User: The target is the heterocyst frequency control protein PatD from Cyanobacteriota.

Target sequence: MMLFDEAIYGGLRSHSESMLAQVSEPGENCAGRAELQPIFAQLQQQFQQQIVTLNLEGLEGAIASLLASLHTEMGKQIRLLGMDLMFLQTARQPETRQQRLTQIGDRLRLLISYCDAAMSIGTKEEG

Starting nanobody sequence: QVQLQESGGGLVQPGGSLRLSCAASGFIVRDDAVSWVRQAPGEGREWVSSIFGKNDLTFYAKSVKGRFTIARDNVKNTLYLLMDSLKSDDTAVYYCAKADRRRRFRFSSWGQGTQVTVSS

The two are predicted to dock like this:
């Protein structure tokens, strides 16, 4: 029997929310900030160390398959988020930089939704 | 109390199509994780597809991706599985299932199932 702690998904969700807060603030103060890269590094590390390494064999097969699919989608979004951050760093025009920030925000909201989906299969952290 | 009732199964030829329905009561389909799971004779239960949340996040097993579509009708509180390009390997009893928020990563509410048979 494997112990799953919903806090693993909650932690990824929390990093995603922190990053979303930075991207969502108005003005240039938040655009391309040094804080985005450290938060992304923490998000990526949490995914790699705590989610990718989960042993799903102790779960009912149908649940394990569902979670594996969800983790695969999370990984895809995290890789694309890394690319979005690179695009932001090279954007020179204010309008282009804002468009990149919007795209990053949309991706973070999707990642938060994936975390919520994973937690909806089990017990809520705050419950 | 949570109730799930599947319908729409039947006998079809390979390459055919079916639409399965799952009428839900006792919870709101949009607010929870609801899934299709199937079981072939002598086999364990196999996850097929899930739909999550208000944004209709959909996930599919590799064996059905591109052929099956999960959908829901929030007015009727009903989950659907649109099945195209059916193969003999899709023969199974199809269940609609809901995860229990209080039990760690388990499907806790199941329908009675509907039989899908794909044969030439």
């Amino acid at each position: 029997m494997m112990l799953f702690d919903e806090a693993i998904y909650g932690g990824l969700r929390s990093h995603s929310e922190s990053m979303l807060a930075q991207v969502s603030e108005p003005g240039e103060n938040c655009a391309g900030r040094a804080e985005l890269q450290p938060i992304f590094a923490q998000l990526q590390q949490q995914f790699q160390q705590q989610i990718v390494t989960l042993n799903l064999e102790g779960l009912e097969g149908a649940i394990a398959s569902l979670l594996a699919s969800l983790h695969t989608e999370m990984g895809k979004q995290i890789r694309l988020l890394g690319m979005d951050l690179m695009f932001l760093q090279t954007a020179r025009q204010p309008e282009t930089r804002q468009q990149r920030l919007t795209q990053i925000g949309d991706r973070l909201r999707l990642l938060i939704s994936y975390c919520d989906a994973a937690m909806s299969i089990g017990t809520k952290e705050e419950g | 109390q949570v109730q799930l009732q599947e319908s729409g199964g039947g006998l079809v030829q390979p390459g055919g199509s079916l639409r399965l329905s799952c009428a839900a009561s006792g919870f709101i389909v949009r607010d929870d994780a609801v899934s299709w799971v199937r079981q072939a004779p002598g086999e364990g239960r196999e996850w097929v597809s899930s739909i999550f949340g208000k944004n209709d996040l959909t996930f599919y097993a590799k064996s059905v991706k591109g052929r099956f579509t999960i959908a829901r009708d929030n007015v009727k509180n009903t989950l659907y599985l649109l099945m195209d390009s059916l193969k003999s390997d899709d023969t199974a009893v199809y269940y609609c299932a809901k995860a229990d928020r209080r039990r760690r990563f388990r499907f806790s509410s199941w329908g009675q199932g509907t039989q899908v048979t794909v044969s030439s």

Model: All structures and effects on binding discussed here are computed predictions, not measurements.

User: Numbering sequentially along each chain, the first candidate changes the binder's CDR1 with A33E. Ala33 only grazes the target's Ser120. What happens?

Model: The change is predicted to weaken binding, so the starting design remains the current lead. The complex cannot be placed reliably with Glu33, which leaves no contacts to explain the loss.

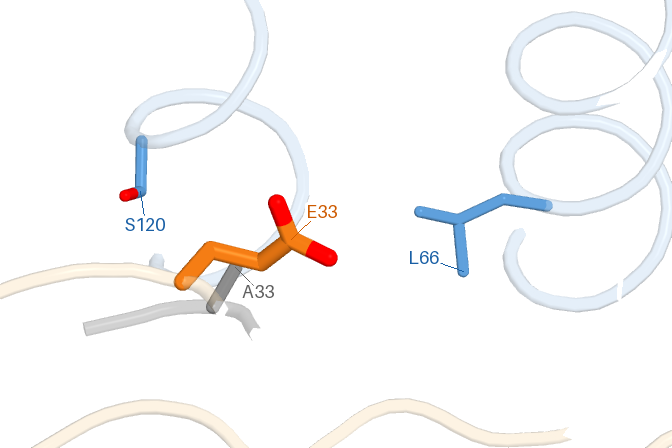
A33E is shown near the target's Leu66 and Ser120, with the old side chain gray, the new one orange and target residues blue. Dashes in these pictures mark polar contacts in a single prediction; a bond that most other predictions lack is treated as absent in the text.

User: What about R101K in CDR3? Arg101 brushes the target's Ser120, Gly122, Thr123 and Lys124.

Model: It is predicted to be harmless, but brings no gain and is not kept. Lys101 lies loosely against the target's Thr123, Lys124 and Glu125. One flexible, positive side chain probably stands in for the other.

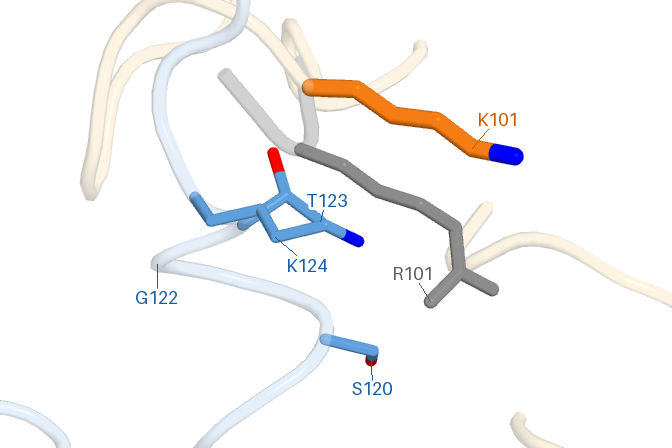
R101K is shown with the target's Ser120, Gly122, Thr123 and Lys124.

User: The next candidate combines N55D in CDR2 with R106P in CDR3. Asn55 lightly contacts the target's Ser113, and Arg106 its Ile63.

Model: The predicted effect is strongly negative, and the pair is dropped. No dependable binding arrangement emerges. Proline restricts the backbone and could distort CDR3, while aspartate adds a negative charge, but this candidate cannot separate their effects.

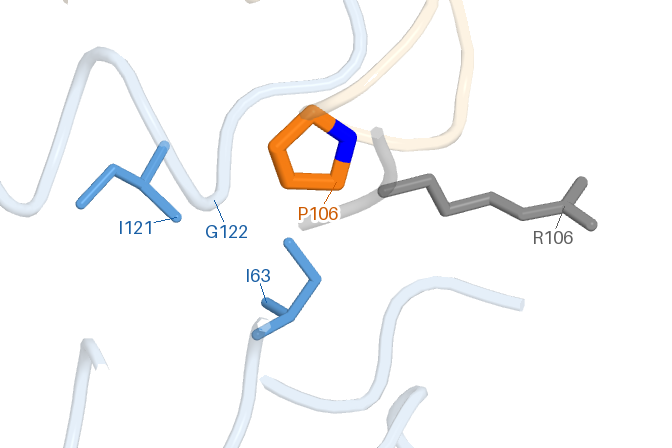
R106P is shown with the target's Ile63, Ile121 and Gly122.

User: How does F105Y fare? In CDR3, Phe105 nestles against the target's Phe4, Leu67, Ile121 and Gly122.

Model: It is predicted to strengthen binding, and this candidate becomes the current lead. Tyr105 keeps those contacts, reaches the target's Ile63 and hydrogen bonds to the backbone of its Ala118. Nearby, binder Arg104 gains a hydrogen bond to the target's Gly122 backbone, and binder Phe107 meets its Glu60. Tyrosine likely suits this site because its ring preserves hydrophobic packing while its hydroxyl offers a polar bond.

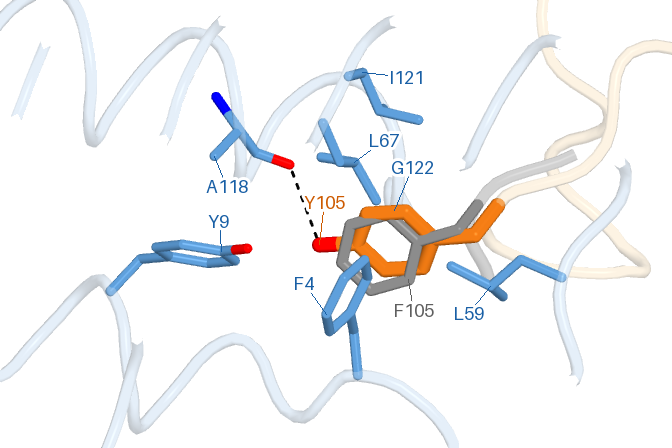
F105Y is shown among target residues including Phe4, Leu67, Ala118 and Ile121.

User: With Tyr105 in place, what does A99L do? Ala99, in CDR3, only just reaches the target's Ile121.

Model: This change is predicted to be helpful and joins the current lead. Leu99 rests against Ile121, suggesting that the larger hydrophobic side chain fills space alanine leaves empty.

Other contacts shift too. Binder Tyr105 gains the target's Leu3 and Leu59 but loses its bond to Ala118, and binder Arg104 reaches the target's Lys124. The binder's Val37 and Phe107 lose their packing against target Ala62 and Glu60, respectively.

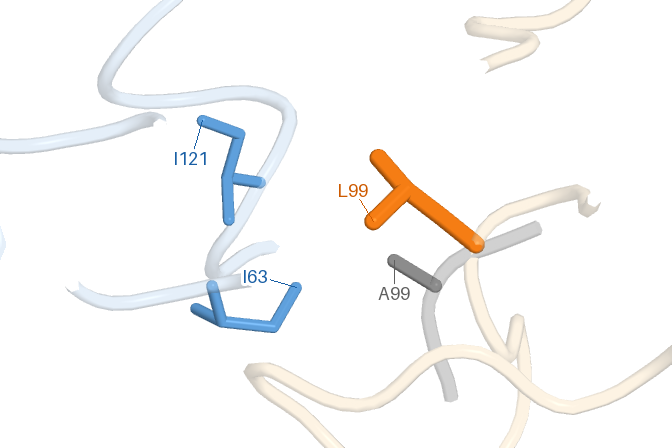
A99L is shown beside the target's Ile63 and Ile121.

User: Next is R104E in CDR3. Arg104 forms a salt bridge with the target's Glu6, hydrogen bonds to its Gly122 backbone and lies against Gly122 and Lys124.

Model: The change is predicted to weaken binding greatly and is rejected. Glu104 still lies against Gly122 and Lys124, but the salt bridge and hydrogen bond disappear, and binder Tyr105 loses the target's Leu3. Reversing the charge probably turns attraction to Glu6 into repulsion, and glutamate cannot donate arginine's hydrogen bonds.

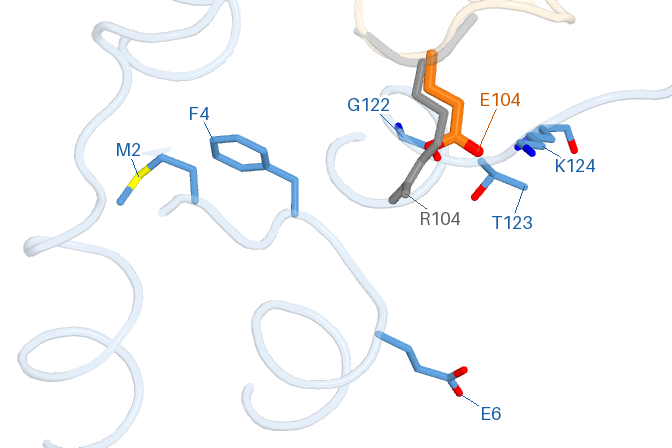
R104E is shown with target residues including Phe4, Glu6, Gly122 and Lys124.

User: What about R101W with Y105N? Arg101 now meets the target's Glu125 through packing, a salt bridge and a backbone hydrogen bond. Tyr105 contacts the target's Leu3, Phe4, Leu59, Leu67, Ile121 and Gly122, with a backbone bond to Ile121.

Model: Together they are predicted to be very harmful, so the current lead stands. Trp101 only skims the target's Ile121 and Gly122, and Asn105 has no lasting contact. Binder Arg104 also loses its bond to target Gly122 and its contact with Lys124. Removing the ring from a hydrophobic patch is a plausible cause, though losing the Glu125 interactions may matter too.

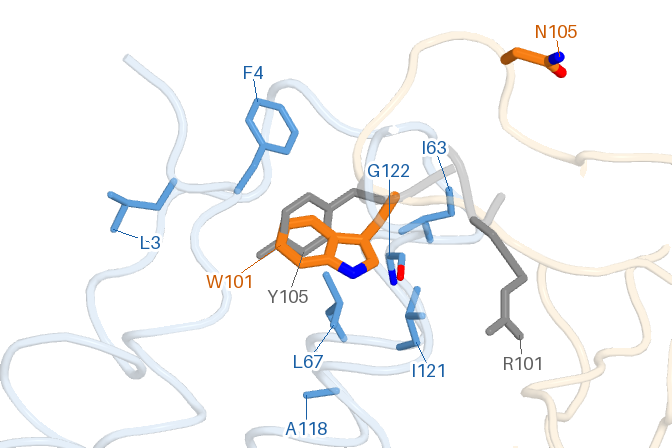
Y105N and R101W are shown with the old binder laid onto the new pose, near target residues including Phe4, Leu67 and Ile121.

User: In CDR2, Phe52 sits against the target's helical residues Leu66, Ala117 and Ile121. What does F52M do?

Model: The predicted effect is neutral, and Phe52 stays. Met52 reaches the same residues, while binder Phe59 gains target Leu66 and binder Tyr105 loses target Leu3. A flexible hydrophobic chain seems to cover this surface about as well as a ring.

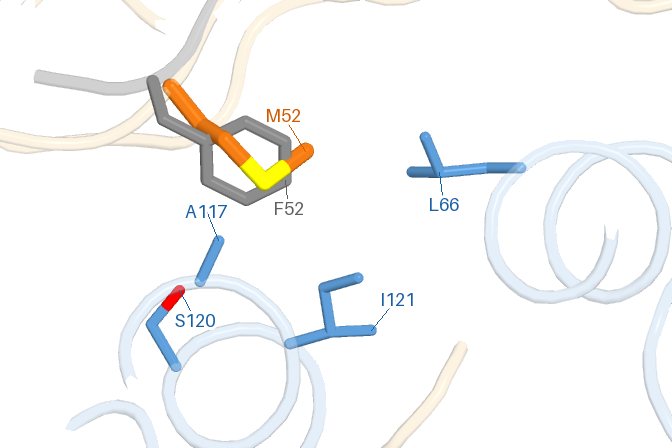
F52M is shown with the target's Leu66, Ala117, Ser120 and Ile121.

User: And F107W in CDR3? Phe107 leans on the target's Ala62 and Ile63, and its backbone hydrogen bonds to target Glu60.

Model: This one is predicted to be harmful and is not kept. Trp107 still meets Ala62 and Ile63 and has a hydrogen bond to Glu60, so the contacts do not explain the loss. The larger ring may simply fit less comfortably.

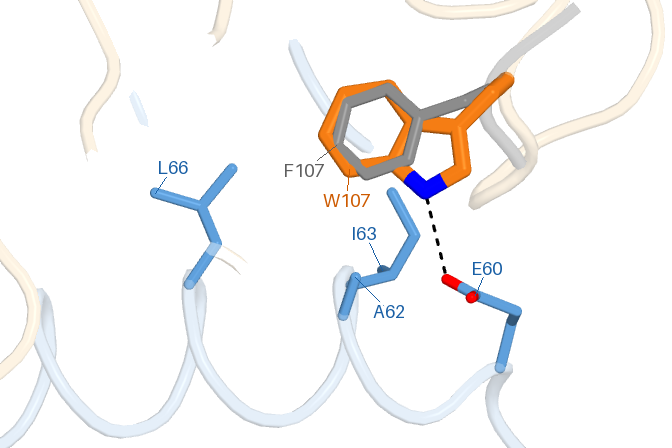
F107W is shown with the target's Glu60, Ala62, Ile63 and Leu66.

User: Another candidate pairs R101K with S108G, both in CDR3. Arg101 has its packing, salt bridge and backbone bond with the target's Glu125, while Ser108 has no consistent target contact.

Model: The predicted effect is positive, and both changes enter the current lead. Lys101 retains only the backbone bond to Glu125, and Gly108 makes no stable contact, so the contacts offer no clear reason. Glycine might let the loop settle more easily. R101K alone is neutral in the starting design, but that background differs, so neither change can take sole credit.

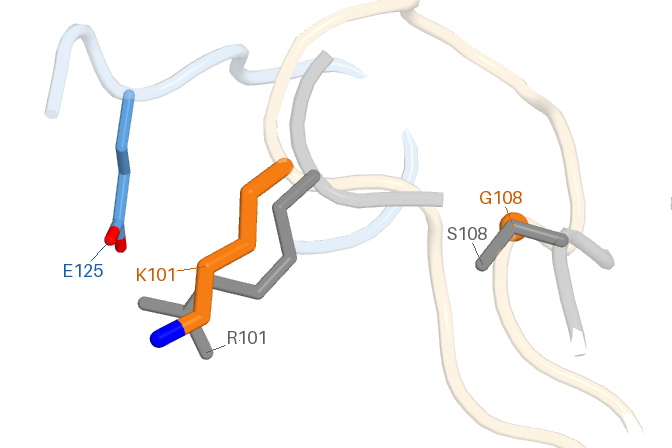
R101K and S108G are shown with the target's Glu125.

User: What about R30S in CDR1? Arg30 has no regular partner on the target.

Model: It is predicted to leave binding about the same, and Arg30 stays. Ser30 does not engage the target either, which probably explains the indifference.

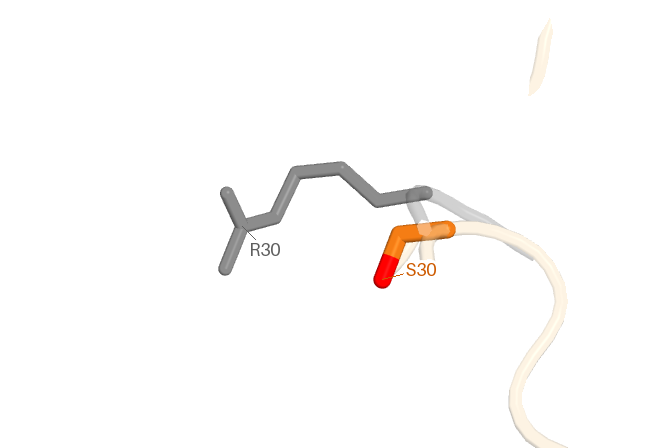
R30S is shown with no target residue close enough to be drawn.

User: How does R104E fare in the current lead? Here Arg104 bonds to the backbones of the target's Phe4 and Gly122, pairs with its Glu6, and rests against Gly122 and Lys124.

Model: It is predicted to weaken binding and is discarded. Glu104 keeps only the packing against Gly122, and binder Tyr105 loses its contact with target Leu3 and a hydrogen bond to the Phe4 backbone. Both backgrounds suggest that this site favors a positive hydrogen bond donor.

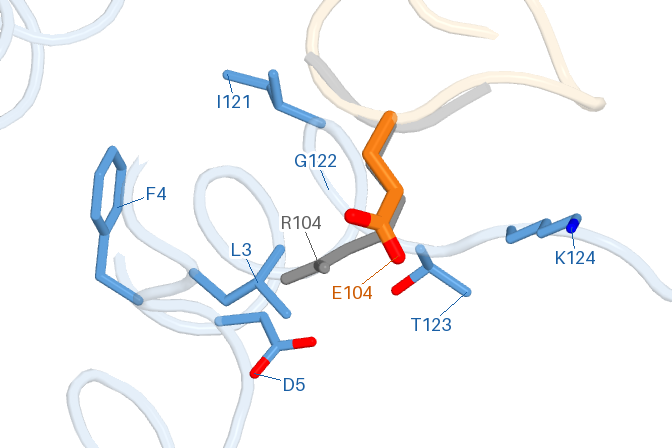
R104E is shown with target residues including Phe4, Asp5, Gly122 and Lys124.

User: Next come K101D and R106I together. Lys101 shares a backbone hydrogen bond with the target's Glu125, and Arg106 brushes its Met1, Glu60 and Ile63.

Model: The pair is predicted to be harmful, and neither is kept. Asp101 loses the Glu125 bond and grazes target Lys124, while Ile106 just reaches Ile63. The binder's Asp100 backbone gains a bond to Lys124, but its Arg104 and Tyr105 lose their bonds to target Phe4, and Tyr105 slips off target Leu3. Making the loop less positive near acidic target residues may be the cost, though the changes are not separated.

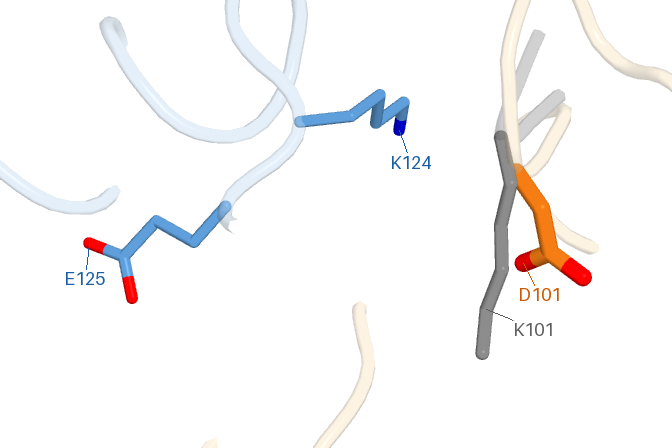
K101D is shown with the target's Lys124 and Glu125.

User: What does F52M do in this background? Phe52 still covers the target's Leu66, Ala117 and Ile121.

Model: It is again predicted to be harmless, without displacing the current lead. Met52 holds Ala117 and Ile121 but gives up Leu66, which binder Phe59 picks up, perhaps in compensation. The binder's hydrogen bonds to target Phe4 and its Tyr105 contact with target Leu3 also vanish, so those losses need not be costly by themselves.

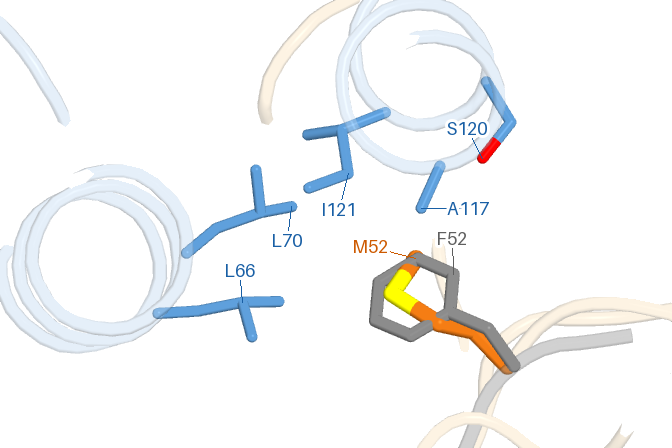
F52M is shown with target residues including Leu66, Leu70, Ala117 and Ile121.

User: What about R106K with F107Y? Arg106 lies loosely by the target's Met1, Glu60 and Ile63, and Phe107 presses on its Ala62 and Ile63.

Model: The predicted effect is neutral, so the current lead is unchanged. Lys106 skims Glu60 and Ile63, and Tyr107 keeps phenylalanine's contacts. Preserving both the charge and the ring size likely preserves the fit.

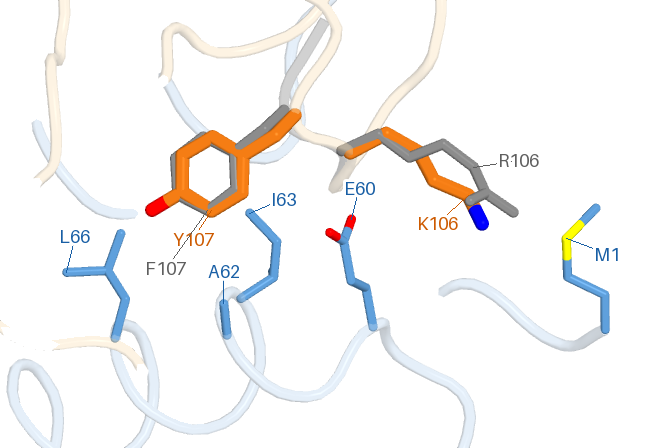
F107Y and R106K are shown with target residues including Glu60, Ala62 and Ile63.

User: And R106K alone, starting from the same light contacts with the target's Met1, Glu60 and Ile63?

Model: It too is predicted to be harmless, and is not carried forward. Lys106 again brushes Glu60 and Ile63. This suggests that the previous pair contains two tolerated changes, with no hidden gain cancelling a loss.

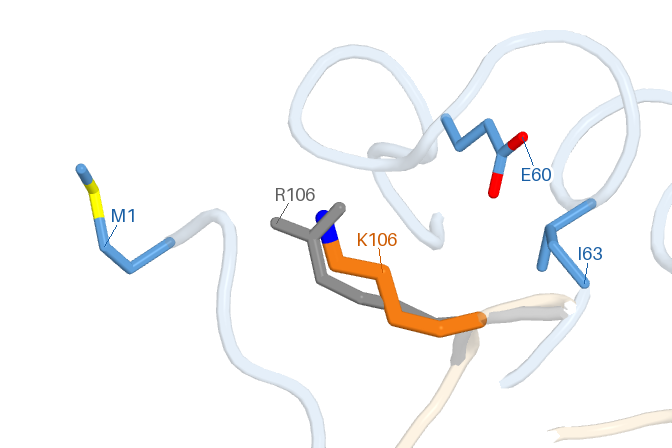
R106K is shown with the target's Met1, Glu60 and Ile63.

User: Suppose N55D accompanies R106K. Asn55 now hydrogen bonds to the target's Ser113, and Arg106 grazes its Met1, Glu60 and Ile63.

Model: Binding is predicted to stay about level, and the current lead remains. Asp55 keeps only a faint contact with Ser113, and Lys106 stays loosely by Glu60 and Ile63. The Ser113 bond therefore seems dispensable. That points to proline as the likelier problem in the earlier N55D and R106P pair, although the background differs.

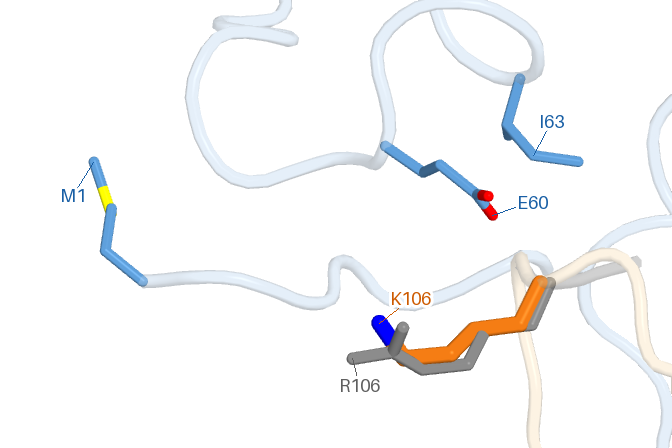
R106K is shown beside the target's Met1, Glu60 and Ile63.

User: What does F107I do, given that Phe107 rests on the target's Ala62 and Ile63?

Model: The predicted effect is negative, so Phe107 stays. Ile107 contacts the target's Glu60 and Ile63 and bonds to Glu60 through its backbone, but loses Ala62. Binder Tyr105 loses its bond to target Phe4, while binder Phe59 gains target Leu66. A short, branched side chain probably covers this end of the helix less well than a flat ring.

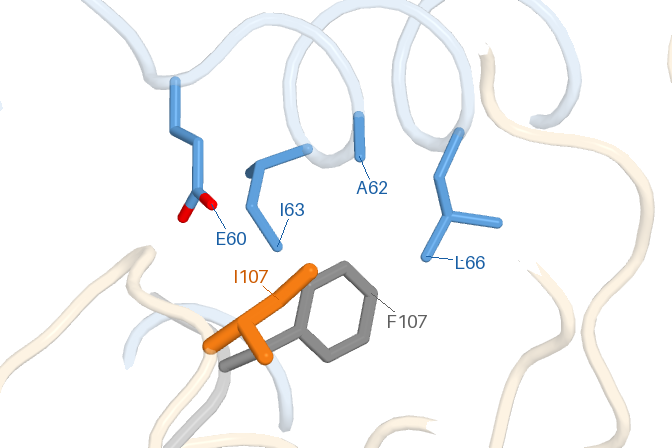
F107I is shown with the target's Glu60, Ala62, Ile63 and Leu66.

User: Which design is best overall, and what does this target want from a binder?

Model: The best design carries A99L, R101K, F105Y and S108G. Together they are predicted to strengthen binding greatly over the start, with a confidently modelled interface.

Final sequence: QVQLQESGGGLVQPGGSLRLSCAASGFIVRDDAVSWVRQAPGEGREWVSSIFGKNDLTFYAKSVKGRFTIARDNVKNTLYLLMDSLKSDDTAVYYCAKLDKRRRYRFGSWGQGTQVTVSS

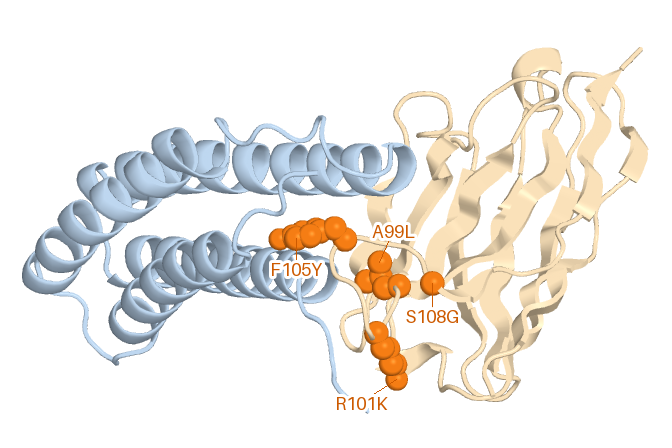
The whole final complex is shown with the target pale blue, the binder pale orange and side chains that differ from the start as orange spheres.

The predictions favor broad hydrophobic coverage of PatD's helices, with polar contacts alongside. In CDR3, they favor tyrosine at 105 among the target's Phe4, Leu67 and Ile121, and leucine at 99 against Ile121. They also favor arginine at 104, facing the target's Glu6 and nearby backbone, and a single aromatic ring at 107, phenylalanine or tyrosine, over its Ala62 and Ile63. Binder Lys101 and Gly108 are favored as a pair, for unclear reasons.

In CDR2, position 52 accepts phenylalanine or methionine. The binder's Val37, Trp47, Ser50, Leu57 and Phe59 complete the modelled surface, and its Lys65 pairs with target Glu73, but no candidate tests these positions. Serine at 30, aspartate at 55 and lysine at 106 appear tolerated.

The predictions disfavor glutamate at binder positions 33 and 104, and tryptophan or isoleucine at 107. With less certainty, because the evidence comes from paired changes, they also argue against asparagine at 105, tryptophan or aspartate at 101, and proline or isoleucine at 106.